Designing a minibinder against a bacterial helix-hairpin-helix protein

The target was a bacterial protein containing a helix-hairpin-helix domain. Its binding site was a helical surface where exposed hydrophobic side chains lay beside acidic ones.

Target sequence: MNNTTDVNQASCDDLLMLPGITLAQAKRIMSYIEKHNGFQTKEEFLDYLPSIGVLPQYYVKIEPLVHVIPLPPTWMKETSSSMPKSTRILDL

Starting minibinder, 63 residues: MSAAMKEQIALIKNFTPSEQKLLIRMYRKSPKAFGVNSEEDQKEFDAFVAETEAQIEAEEAAA

Here is the predicted structure of the unmutated complex.
Amino acid sequence: MNNTTDVNQASCDDLLMLPGITLAQAKRIMSYIEKHNGFQTKEEFLDYLPSIGVLPQYYVKIEPLVHVIPLPPTWMKETSSSMPKSTRILDL
Amino acid sequence: MSAAMKEQIALIKNFTPSEQKLLIRMYRKSPKAFGVNSEEDQKEFDAFVAETEAQIEAEEAAA
């Protein structure tokens, strides 16, 4: 019965199915999710839509189609594994 | 005064009270998305929002 899309788990195709969402907007949403470890609330997602150019008439159509479940903190992933420093002097 | 702002006002009037509440909340967070780019436009849109919220509250109290 709950056929809404979790924004944080959505694929690009899932986002494209939302009314008024272009490919460029879907990619910006996915980039934001990666950069900020997802949206924390449904309101945060909706408040992001104006910044990427989604028109207000679509806010009311998108709102019932989505939900937000916060992602686990990044410390639960091995993101702090040692990595080589970038070599800024490689191009001498 | 801006054509985009007038279109948004007309659009909002066509939505249900629940939808109007959502749009008002988002307007307050992002006025530029609703075509509000000057202090004069903001004063006019804020007046429309205040009237709309009062009407919504009156309708909810009557229900």

All structures and binding outcomes described here were computed rather than measured.

In the binder's first helix, Gln8 and Leu11 rested on target Pro56 and Gln57, respectively. Binder Phe15, in a loop, joined Glu19, Leu22 and Leu23 of the second helix around target Val60. Further along, binder Met26 met target Leu46, Pro50 and Tyr59, while binder Arg25 and Lys29 reached target Asp47. In the next loop, Ser30 and Ala33 touched target Pro50, and binder Phe34 lay against target Pro56 and Tyr59. A script chose the substitutions, applying each set to the best design so far, called the parent sequence.

The variant Q8N+F15M scored above the starting design and became the parent sequence. Binder Asn8 stayed on target Pro56, Met15 stayed on target Val60, and binder Leu11 gained contact with target Pro56. Flexible methionine may have fitted the small valine better than a rigid ring, though neither substitution was tested alone.

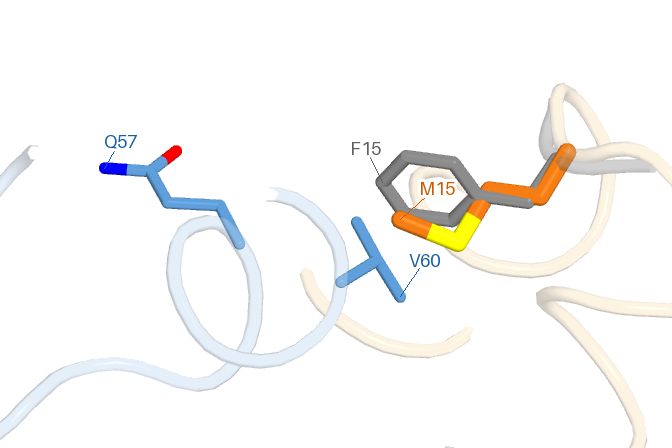
F15M beside target Gln57 and Val60, with the old side chain gray, the new one orange and target residues blue. Only one of the repeated predictions is pictured each time, with dashes for its possible hydrogen bonds; the text counts only contacts that most of the models share.

S30H+N37D+Q55N scored about level with the parent sequence and was not kept. Binder His30 retained target Pro50 and added packing and a backbone hydrogen bond at target Asp47, but binder Lys29 lost that aspartate, possibly offsetting the gain. Binder positions 37 and 55 made no lasting target contact.

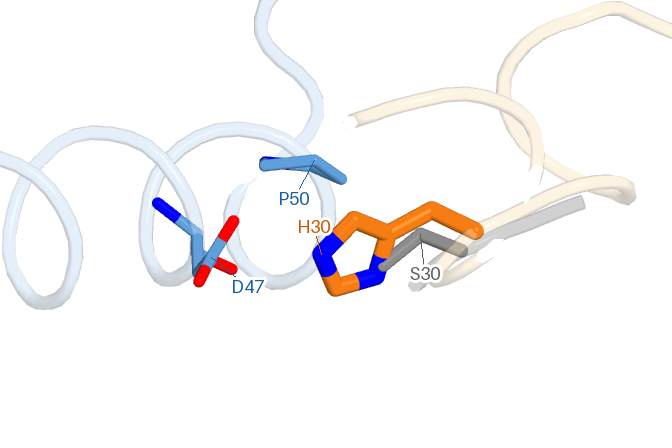
S30H beside target Asp47 and Pro50.

L11N+L23S+S30H was expected to enhance affinity, and all three substitutions were carried forward. Replacing the leucines left only glancing contacts with target Gln57 and Val60, and binder Ala33 eased away from target Pro50. Binder His30, however, hydrogen-bonded to target Asp47 and lay against both it and Pro50. That polar contact plausibly helped, but the same histidine had brought no net gain with different companions.

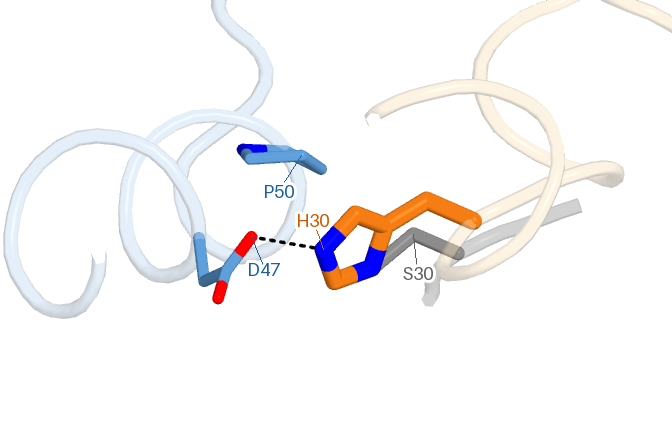
S30H with target Asp47 and Pro50.

E19V+L22D+F34Q scored far below the parent sequence and was dropped. No reliable binding arrangement emerged. Binder Leu22 had touched target Val60 and Glu63, so aspartate there probably traded hydrophobic packing for charge repulsion. The variant also removed the binder ring that had covered target Pro56 and Tyr59.

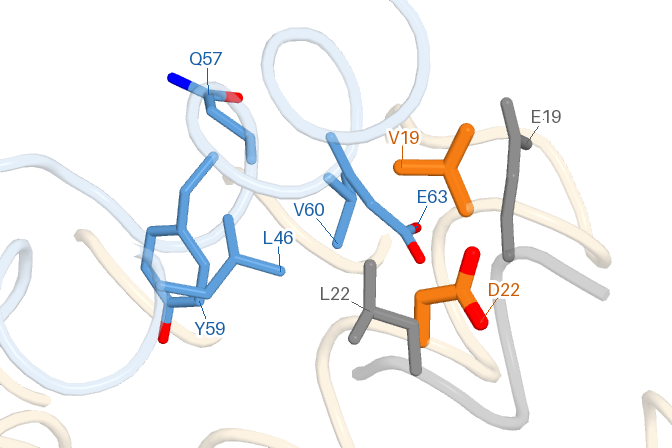
L22D and E19V with target Leu46, Gln57, Tyr59, Val60 and Glu63.

With M26F+H30R, the design was expected to be a much weaker binder and was set aside. Its position on the target was uncertain. Phenylalanine may have been too bulky for the space binder Met26 filled among target Leu46, Pro50 and Tyr59, or arginine may have failed to reproduce the histidine's fit at target Asp47.

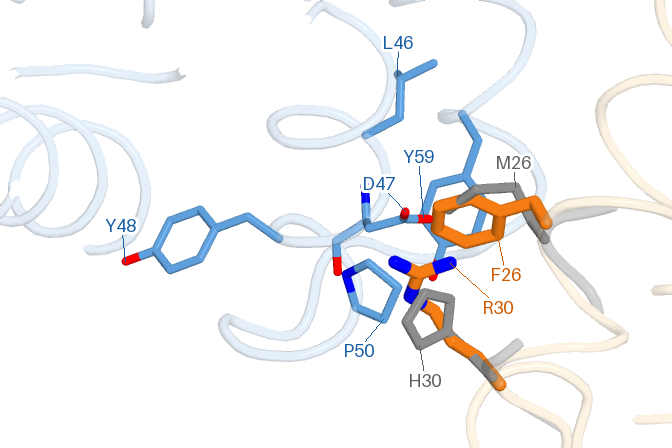
M26F and H30R, laid onto the earlier design's pose, near target Leu46, Asp47, Pro50 and Tyr59.

N8Y+H30Y+F34M also scored far below the parent sequence, which stayed in place. The complex could not be modelled with confidence. All three replaced residues had touched the target, at Pro56, Asp47, Pro50 or Tyr59, so any of these changes in shape could have been responsible.

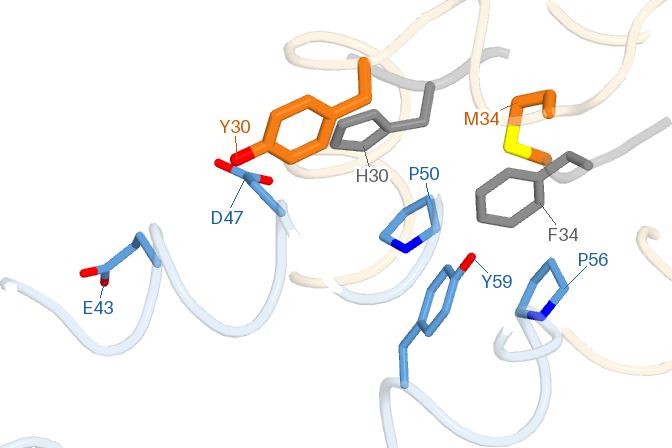
H30Y and F34M, laid onto the earlier design's pose, near target Asp47, Pro50, Pro56 and Tyr59.

E7D+R25E+A33E was expected to reduce affinity sharply and was discarded. Binder position 7 lost its faint touch on target Gln57, while Arg25 had already ceased to make steady contact. Binder Glu33 pressed on target Pro50, where alanine had only brushed the surface. A carboxylate against proline, or extra negative charge near an acidic site, could explain the loss.

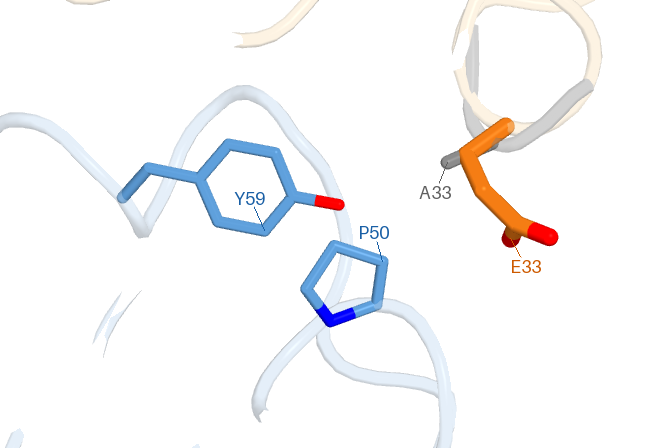
A33E beside target Pro50 and Tyr59.

E19Q+A33E scored far below the parent sequence too and was not retained. Binder Gln19 preserved the contact with target Val60, and binder Glu33 again sat on target Pro50. This repetition cast suspicion on placing a charge against that nonpolar ring, without isolating it as the cause.

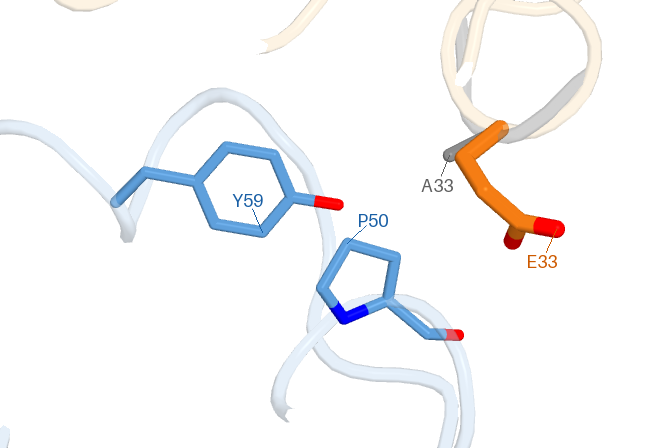
A33E with target Pro50 and Tyr59.

L22M+R25H+K29E, all in the second helix, was expected to give a far weaker binder and was rejected. Binder Met22 added target Leu46 and Tyr59 to the leucine's contacts, and binder His25 grazed target Asp47. But binder Lys29 had by then formed a salt bridge with that aspartate, which glutamate abolished. The charge reversal may have outweighed the extra packing.

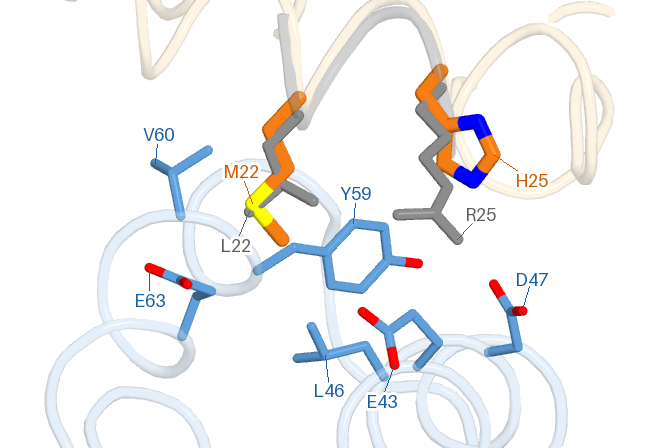
L22M and R25H among target Glu43, Leu46, Asp47, Tyr59, Val60 and Glu63.

For M15L+F34L, a large reduction in affinity was expected, so the parent sequence stood. The variant had no dependable placement. Both positions remained hydrophobic, suggesting that shape mattered: leucine offered neither methionine's reach toward target Val60 nor phenylalanine's flat face against target Pro56 and Tyr59.

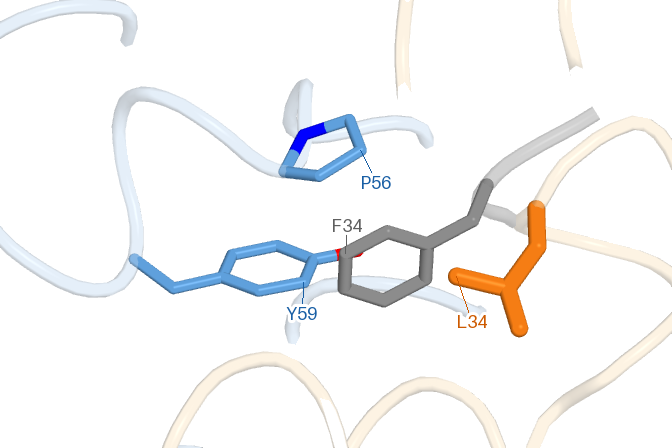
F34L beside target Pro56 and Tyr59.

N8T+N11Q+M15Q scored below the parent sequence and was left behind. Binder Gln11 made fuller contact with target Gln57, but binder Thr8 scarcely reached target Pro56. Binder Gln15 still met target Val60, although a polar amide was probably a poorer partner for valine than methionine had been.

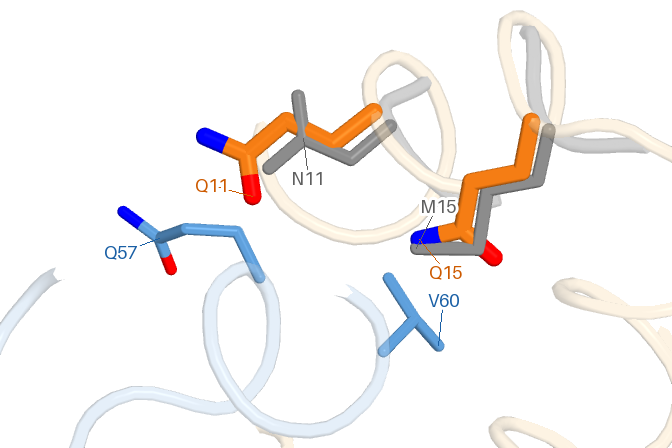
M15Q and N11Q beside target Gln57 and Val60.

M1P+E57A left predicted affinity essentially unchanged and was not adopted. Neither binder position, one at the chain's start and one in the third helix, engaged the target before or after.

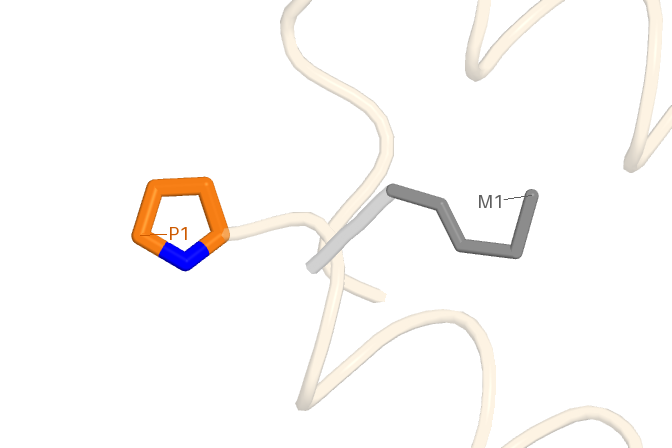
M1P, with the old binder laid onto the new pose and no target residue close enough to draw.

M15I+E19A was expected to be a much weaker binder and went no further. Both original binder residues had lain against target Val60, and no trustworthy complex was predicted without them. Branched isoleucine and short alanine may have covered that valine poorly.

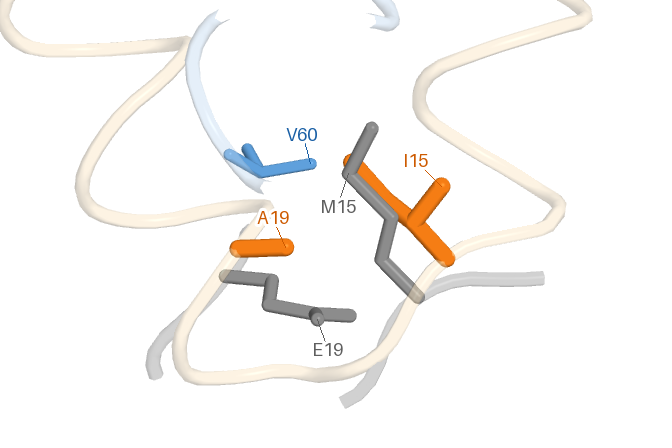
M15I and E19A beside target Val60.

K6R+E7M scored above the parent sequence and replaced it. In the binder's first helix, position 6 remained without steady target contact, and Met7 only skimmed target Gln57, as glutamate had. The contacts did not explain the gain, though removing a negative charge might have suited the acidic site.

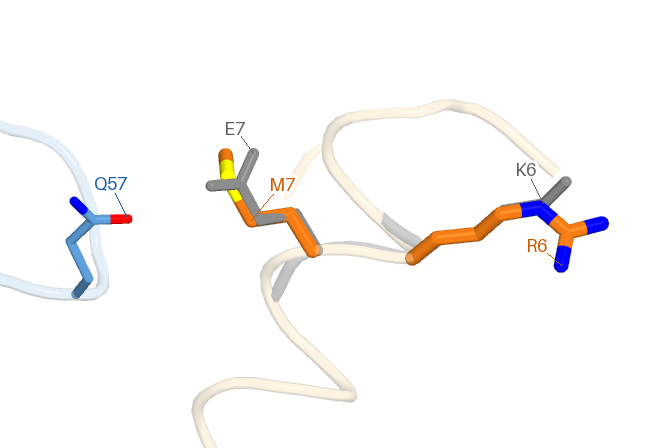
E7M and K6R with target Gln57.

E19K+F34Y scored about the same as the new parent sequence, which was retained. Binder Lys19 still lay on target Val60, and binder Tyr34 kept the ring contacts with target Pro56 and Tyr59. Unless opposing effects cancelled, position 19 accepted either charge on a long side chain, and position 34 accepted another aromatic ring.

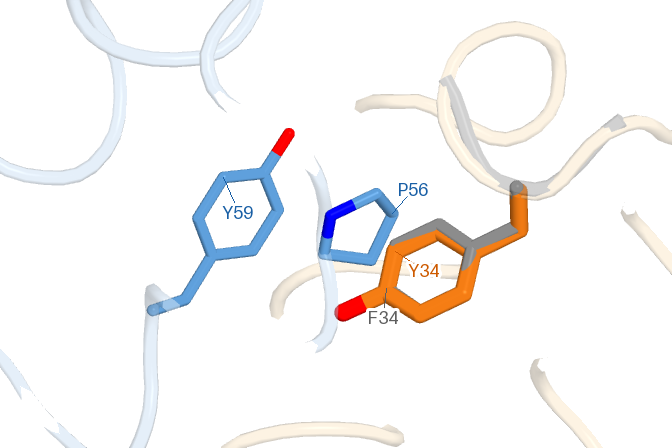
F34Y beside target Pro56 and Tyr59.

A33I+F34Y was expected to reduce affinity and was not carried forward. Binder Ile33 turned alanine's light touches into packing on target Pro50, Pro56 and Tyr59, while binder Tyr34 preserved the ring's contacts. Since tyrosine had appeared tolerable, isoleucine was the likelier cause, perhaps by crowding the loop.

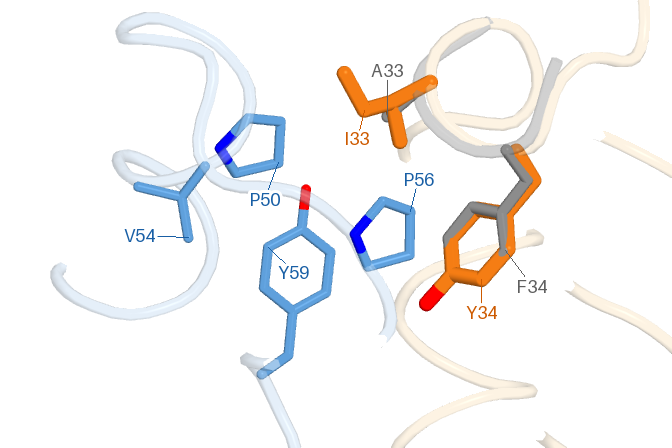
A33I and F34Y with target Pro50, Val54, Pro56 and Tyr59.

I12M+Q42K+A63Q was expected to be a stronger binder and became the parent sequence. None of these binder positions, in the first helix, third helix and tail, made steady target contact before or after. Binder Arg25 nevertheless regained its salt bridge with target Asp47, suggesting an indirect effect that could not be assigned to one substitution.

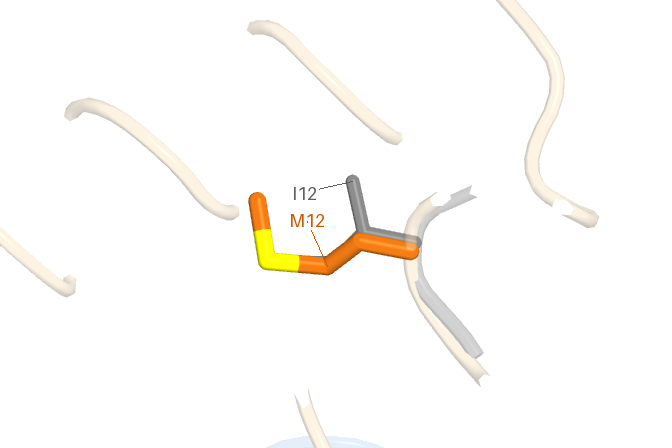
I12M, with no target residue close enough to draw.

That variant was the best overall and scored far above the start, with a confidently predicted interface. It carried K6R+E7M+Q8N+L11N+I12M+F15M+L23S+S30H+Q42K+A63Q.

Final sequence: MSAAMRMNIANMKNMTPSEQKLSIRMYRKHPKAFGVNSEEDKKEFDAFVAETEAQIEAEEAAQ

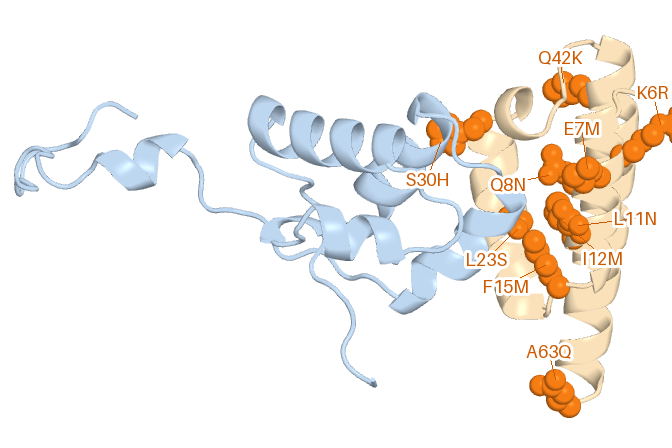
The final complex, with the target pale blue, the binder pale orange and side chains that differ from the start as orange spheres.

The predictions favored a binder that covered the target's hydrophobic patch with closely fitting side chains. Binder Met15, Leu22 and a long residue at 19 surrounded target Val60. Binder Met26 spanned target Leu46, Pro50 and Tyr59, and an aromatic ring at binder position 34 covered target Pro56 and Tyr59. Polar partners completed the interface: binder Arg25 and Lys29 formed salt bridges, and His30 a hydrogen bond, with target Asp47. At the other edge, binder Asn8 rested on target Pro56 and binder Asn11 hydrogen-bonded to target Gln57.

On the binder, the predictions disfavored acidic residues at 22, 25, 29 and 33, larger replacements for Ala33, bulkier ones for Met26 and His30, branched or polar ones for Met15, and loss of the ring at 34. Because substitutions always came in groups, each of these preferences remained an inference.